Fitting a nanobody to a Puccinia ZP domain-containing protein

A surface that mixes exposed backbone, oily side chains and charges asks several things of a binder at once. Hydrogen bonds need the right geometry, nonpolar groups need cover, and charged groups need either water or a partner. Here a nanobody faces such a site on a ZP domain-containing protein from Puccinia.

The target, possibly a single domain of that protein: MVSHRFIFIAVICLLNAPSSLQLTKPVPLTDIKCSKKRQLRPGDCARAYQKIIYDTDLTLDQSEITLEKVSGSCVTRIDNPKFLNVPKEIIEDAFNQVVTKCDGVPGHANLTSFDGVRVLVRHHTRPSVYGYEDDTELNQSICFRDSDTQDIVEEDCMEAYRLLPTDTAGHFLSVEHHVQGNSIGLTFKTCLVSVWTSDGSKIIVLKGDMERLFGKLMQQCKVNGKGGTLITEGAQGKNGKVNLQVSTPKT

The starting nanobody: QVQLQESGGGLVQPGGSLRLSCAASGSISEIISMGWYRQDPGKGRELVALIISDEVILYAGSVKGRFTISRDNAKNTVYLEMSSLKPEDTAVYYCNANILMENNRGRKFWGQGTQVTVSS

Backbone model:
Amino acid sequence: MVSHRFIFIAVICLLNAPSSLQLTKPVPLTDIKCSKKRQLRPGDCARAYQKIIYDTDLTLDQSEITLEKVSGSCVTRIDNPKFLNVPKEIIEDAFNQVVTKCDGVPGHANLTSFDGVRVLVRHHTRPSVYGYEDDTELNQSICFRDSDTQDIVEEDCMEAYRLLPTDTAGHFLSVEHHVQGNSIGLTFKTCLVSVWTSDGSKIIVLKGDMERLFGKLMQQCKVNGKGGTLITEGAQGKNGKVNLQVSTPKT
Amino acid sequence: QVQLQESGGGLVQPGGSLRLSCAASGSISEIISMGWYRQDPGKGRELVALIISDEVILYAGSVKGRFTISRDNAKNTVYLEMSSLKPEDTAVYYCNANILMENNRGRKFWGQGTQVTVSS
């Protein structure tokens, strides 16, 4: 406990080894670019990147190609296309450098010592357009409102979902190659059913377990006839979510 | 196949020094980072020091100023110079390497561990 001197708890805490890792220098960044947009609210980006979930050795989850975390006005994003084992302290230092160097406006940079790794901060986009942000509204349907497209026939969506291939355990398989992956889509007549992970990791939620969410999406969005989307658990990556979407096929 | 071999552990008195070495061998494309973790019985491994490049080094706060990590890229070897050793430094020390494989994908590898004991 912190006394007002917290002397007891502070002394006891000081007798414990410090738990934090310490960099000897700021992490080298290249290609730092700052936008001309409005400033982000102070502290929001730090609160966002502090939500990143790391492996037990405090390095990035090596199943994820990308991840985003959101707090207030700020979205923080990491790209890691080579699945590199990047320590938490390096990631946090990199984000903090971008925010500081860009004087609080959105920006991005590459990590010199980790090929392909990029950190980016940007303004928070409203959830109704982007269904993969880390919000507290999991399993909440967002219905599309475009009146200029042809209506989706509910029975076509039910058939499209039924036709999604699985292995014997119920894992989604790609239509073309019959392997587990990060995305799948199938069109039947008026309806495209799409499932994908926000982080590029594998879809591990079972088709049978997702069926109730699919039914909910269809029920809640049938009035508009345009389909909808929701976000749920079931990505392989610790920071990933699964998007389930029903939409008109693209021509 | 990649293998990590630690050496240099042992018994030392408080205030003493040890030098740990870890050599990586096998089919090595590019070493991104090397480092040292340590583990007490019944607990998880804690990072002690990590070197990514000559410019990017991490230390646990409990060892900073007493331990120095260095790397010989020609030998694919990482060293931990441990000085002013304390009884609480007693642990099994594990070498770790993060390597970019030929399929352009990062993987991490672990050594078998070497015991360090600091006792009178």

All structures and changes in binding come from computer prediction, with nothing measured at the bench. Numbering runs sequentially along each chain, without an antibody scheme. Every swap is in the binder, and each variant is built on and compared with the baseline, the best design so far.

At the start, CDR2 and the nearby framework pair with the target's backbone at Ser20, Gln22 and Thr24. Binder Ile32 and Ile52 lie against target Phe114, while CDR3 follows the target from Lys82 to Asn85.

With Ile32→Phe + Gly106→Ile + Arg107→Gly, predicted affinity falls. In CDR1, Phe32 still meets target Phe114 and adds Leu84. In CDR3, Ile106 also reaches target Leu84 but gives up glycine's backbone hydrogen bonds to target Gln62 and Lys82, while Gly107 drops a marginal contact with Gln62. Contacts shift elsewhere too. The lost bonds may outweigh the added packing, though no swap is tested alone.

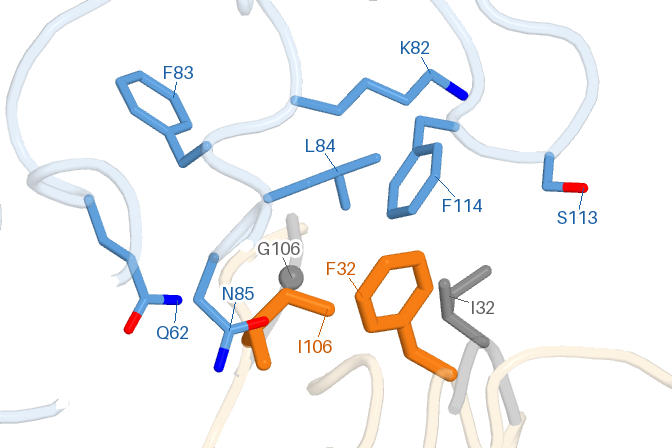
Gly106→Ile and Ile32→Phe near target Gln62, Lys82, Leu84 and Phe114, with old side chains gray, new ones orange and target residues blue. The close-ups each come from a single predicted structure, whose polar contacts are dashed; the text goes by what most predictions agree on, which may be fewer bonds.

Leu100→Asp, in CDR3, makes the modelled interaction weaker. Leucine only grazes target Lys82 and Leu84. Aspartate forms a salt bridge with that lysine but also comes close to target Asp115, and repulsion between the carboxylates may cost more than the bridge returns.

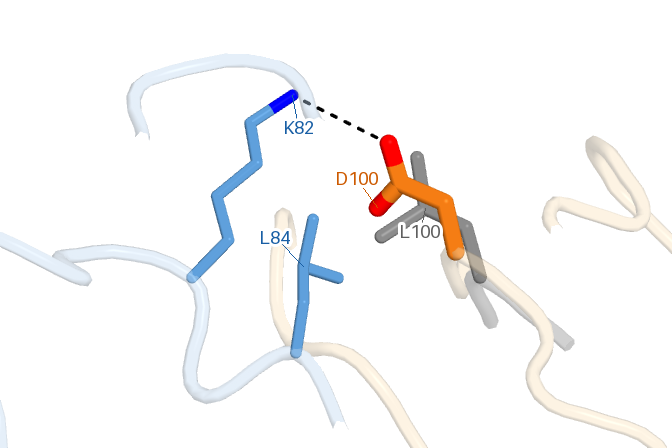
Leu100→Asp beside target Lys82 and Leu84.

The Gly106→Phe variant is expected to be a much weaker binder. Glycine's backbone bonds to target Gln62 and Lys82, whereas the variant cannot be placed reliably on the target. Such a close approach plausibly depends on glycine's flexibility or its lack of a side chain.

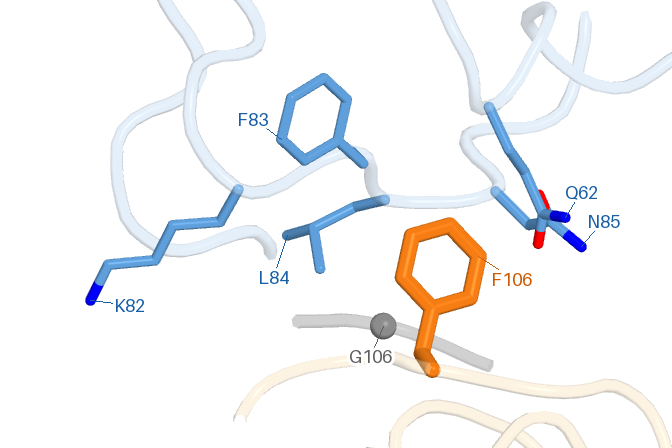
Gly106→Phe with target Gln62 and Lys82 through Asn85.

For Leu50→Ser + Asn98→Gln + Gly106→His, predicted affinity falls steeply. In the baseline, Leu50 of CDR2 brushes target Pro87 and Asn98 of CDR3 rests on target Asn85. The variant yields no dependable complex. Losing Gly106 could be enough, given the phenylalanine result, but the other swaps may contribute.

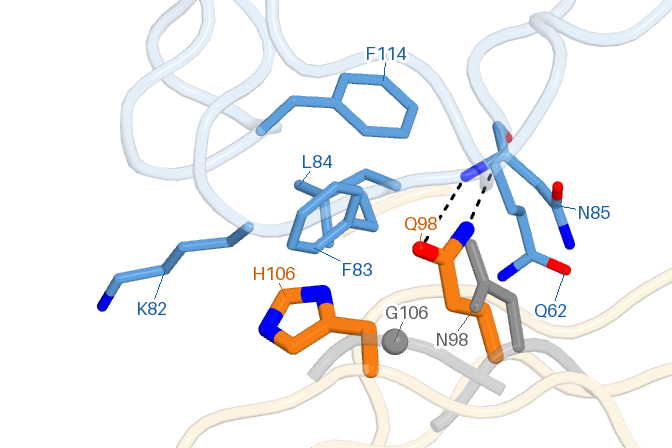
Gly106→His and Asn98→Gln near target Gln62, Lys82 and Asn85.

Asn104→Asp, in CDR3, makes the modelled interaction stronger. Asparagine lies against target Lys82 and hydrogen-bonds to it. Aspartate, nearly identical in shape, keeps the packing and forms a salt bridge, which probably explains the gain. Binder Glu55 also picks up a backbone hydrogen bond to target Thr24. This variant becomes the baseline.

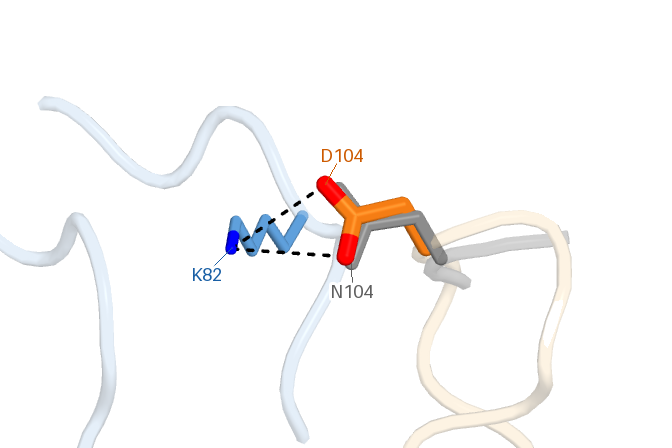
Asn104→Asp beside target Lys82.

Ile52→Ser + Arg105→Ile + Gly106→Leu is expected to give a far weaker binder. Before the swaps, Ile52 of CDR2 covers target Ile90 and Phe114, and Arg105 of CDR3 leans on target Phe83. Afterwards the binder's placement is uncertain. Reduced nonpolar cover and the missing glycine are both reasonable suspects.

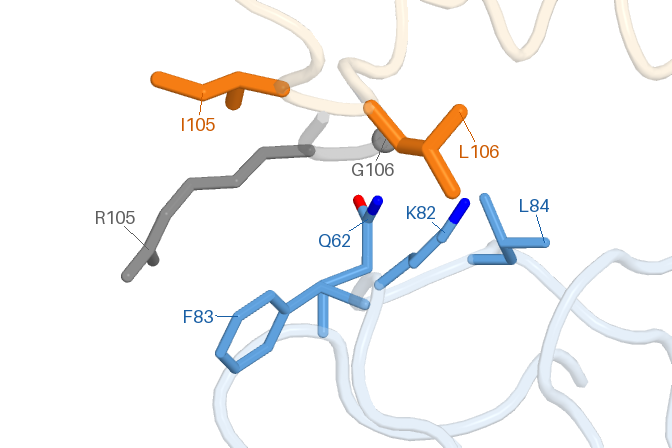
Gly106→Leu and Arg105→Ile, with the variant laid onto the earlier design's pose, near target Gln62, Lys82, Phe83 and Leu84.

With Ile32→Val + Leu100→Asn + Arg105→Glu, the modelled interaction gets much weaker. The original residues contact target Phe114, Lys82 and Phe83, respectively, and no trustworthy arrangement shows what replaces those contacts. Each swap trims nonpolar surface, so several packing losses may add up.

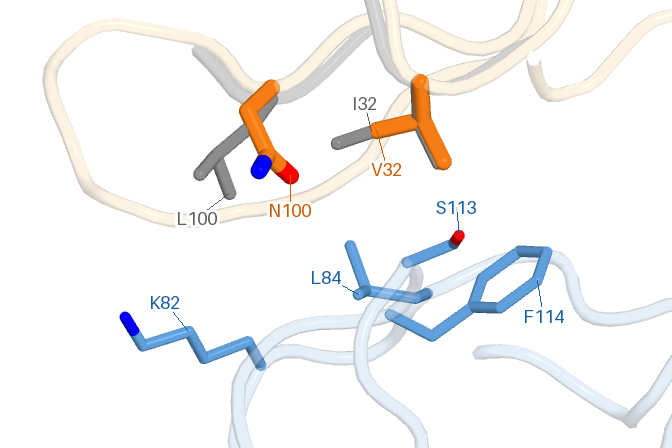
Ile32→Val and Leu100→Asn near target Lys82, Leu84, Ser113 and Phe114.

Under Ile52→Trp + Ile57→Leu + Asp104→Glu, predicted affinity falls sharply. These swaps put a large ring at the position facing target Ile90 and Phe114, alter the branching of a CDR2 residue bonded to target Thr24, and lengthen the acid paired with target Lys82. Any could spoil the fit, and the new complex is too uncertain to say which does.

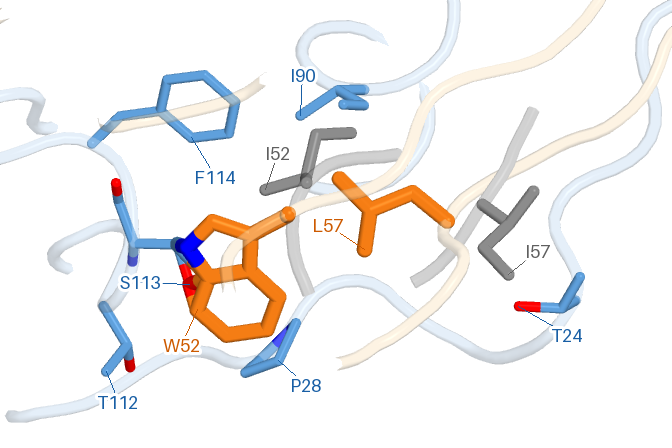
Ile52→Trp and Ile57→Leu near target Thr24, Pro28, Ile90 and Phe114.

Ser53→Pro + Glu55→Gly + Tyr59→Leu, all in CDR2, is expected to give a stronger binder. The direct contacts do not explain why. Position 53 has no steady partner before or after, and Gly55 forfeits the salt bridge to target Lys25 and the bond to Thr24. Leu59 keeps the backbone bond to target Gln22 but loses tyrosine's contact with Thr24.

The neighboring binder residue Asp54, however, now hydrogen-bonds to target Lys25 and Ser113 and rests against Pro28, while binder Ile52 leaves target Ile90. Proline restricts a backbone and glycine frees it, so together they may reshape the loop favorably. All three swaps enter the baseline.

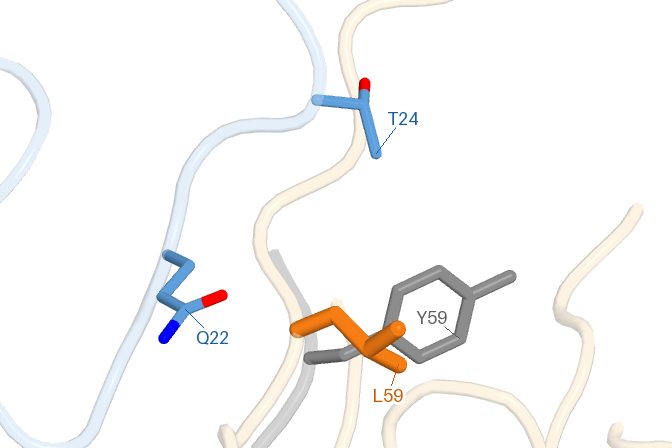
Tyr59→Leu beside target Gln22 and Thr24.

Gly55→Asp leaves predicted affinity about level. Either residue only skims target Thr24 and Lys25, so the restored negative charge finds no firm partner. The baseline keeps glycine.

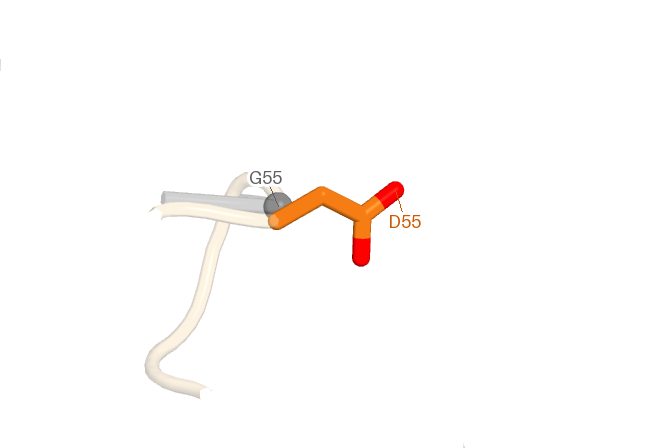
Gly55→Asp, with no target residue close enough to be drawn.

After Val56→Asp, in CDR2, the modelled interaction gets far weaker. Valine nestles against target Lys25 and Pro28, while aspartate hardly reaches them, and binder Asp54 loses its contacts with the same residues. Although lysine is positive, this spot appears to favor nonpolar packing, which lysine's hydrocarbon stem and proline's ring can both offer.

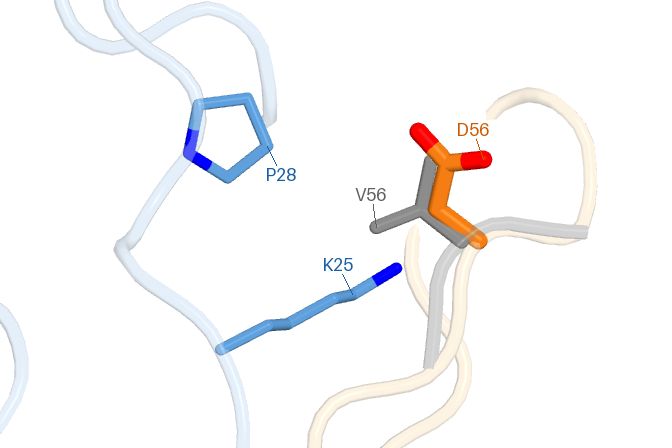
Val56→Asp, with the old binder laid onto the new pose, beside target Lys25 and Pro28.

The Arg107→Gln variant is expected to bind about as well as the baseline. A faint contact with target Asn85 gives way to a faint one with Gln62, suggesting that this CDR3 side chain contributes little. Arginine stays.

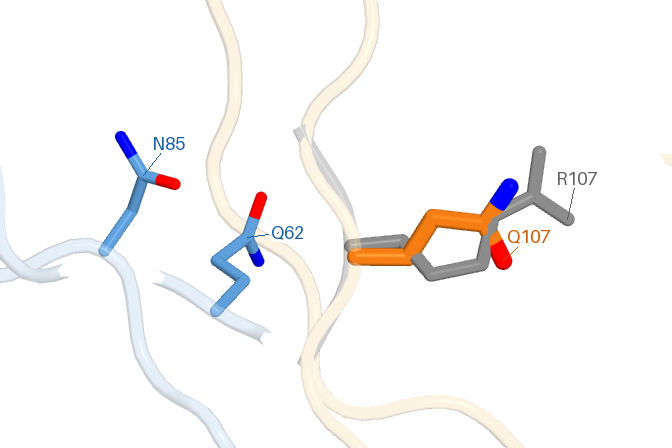
Arg107→Gln near target Gln62 and Asn85.

With Asn98→Tyr, predicted affinity falls a long way. The small amide sits against target Asn85, but with tyrosine no convincing complex emerges. The ring is probably too bulky for the space.

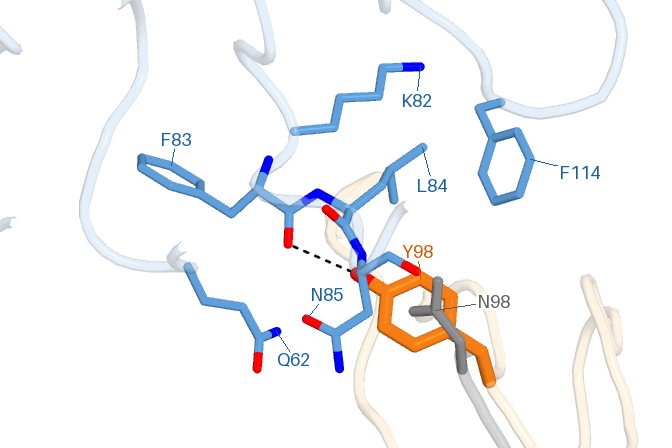
Asn98→Tyr with target Gln62, Lys82 through Asn85, and Phe114.

Leu50→Val + Leu59→Phe + Gly106→Ala makes the modelled interaction much weaker. Val50 no longer reaches target Pro87, although Phe59 adds packing against target Gln22 and Thr24. Ala106 touches target Leu84 and loses the backbone bond to Lys82, as isoleucine does. Binder Lys64 and Leu100 also lose contacts. Even a methyl group may thus disturb position 106, but its share cannot be separated here.

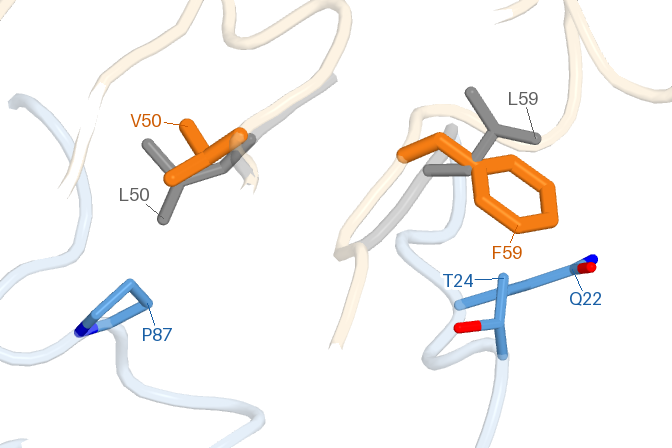
Leu59→Phe and Leu50→Val near target Gln22, Thr24 and Pro87.

With Asp54→Ser + Leu59→Glu + Asn98→Asp, predicted affinity rises. Ser54 stays against target Pro28 but drops the bonds to Lys25 and Ser113, and Glu59 preserves the backbone bond to target Gln22. Asp98 remains against target Asn85 and adds hydrogen bonds to its backbone and side chain. Those bonds are a plausible source of the gain, though no variant isolates them. All three swaps are kept.

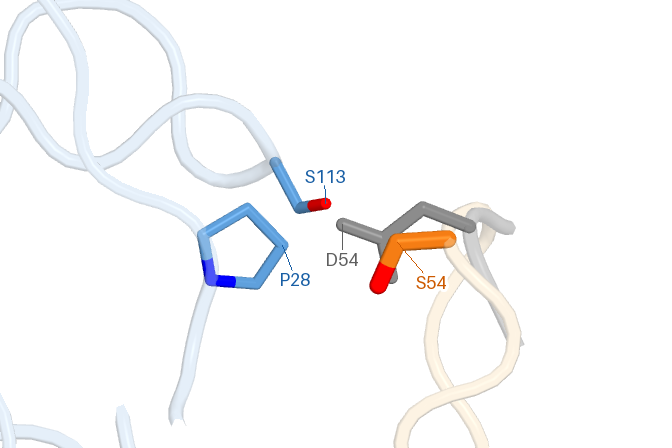
Asp54→Ser beside target Pro28 and Ser113.

The best design overall therefore carries Ser53→Pro + Asp54→Ser + Glu55→Gly + Tyr59→Glu + Asn98→Asp + Asn104→Asp, and it is expected to be a much stronger binder than the starting nanobody.

Its sequence: QVQLQESGGGLVQPGGSLRLSCAASGSISEIISMGWYRQDPGKGRELVALIIPSGVILEAGSVKGRFTISRDNAKNTVYLEMSSLKPEDTAVYYCNADILMENDRGRKFWGQGTQVTVSS

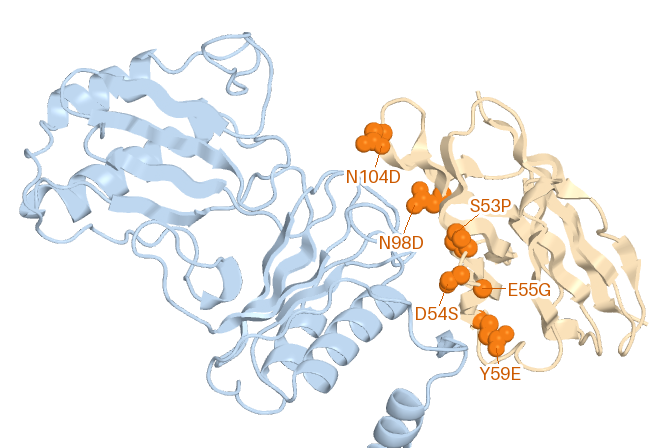
The whole final complex, with the target pale blue, the binder pale orange and side chains that differ from the start as orange spheres.

The predictions favor a binder that preserves backbone pairing: Ile57, position 59 and Gly61 with target Thr24, Gln22 and Ser20, and Gly106 with target Lys82. The bond at 59 survives aromatic, aliphatic and acidic side chains, whereas every variant lacking Gly106 fares worse. Nonpolar residues supply the surrounding fit, with Ile32 and Ile52 on target Phe114, Leu50 and Leu58 on target Pro87, and Val56 on target Lys25 and Pro28. The CDR2 loop containing Pro53 and Gly55 is favored as part of a combination.

The predictions also favor short acids where an asparagine already fits: at 104, facing target Lys82, and, less certainly, at 98, facing target Asn85. They argue against aspartate in place of Val56 or Leu100, a bulky ring at 98, and adding a side chain at 106.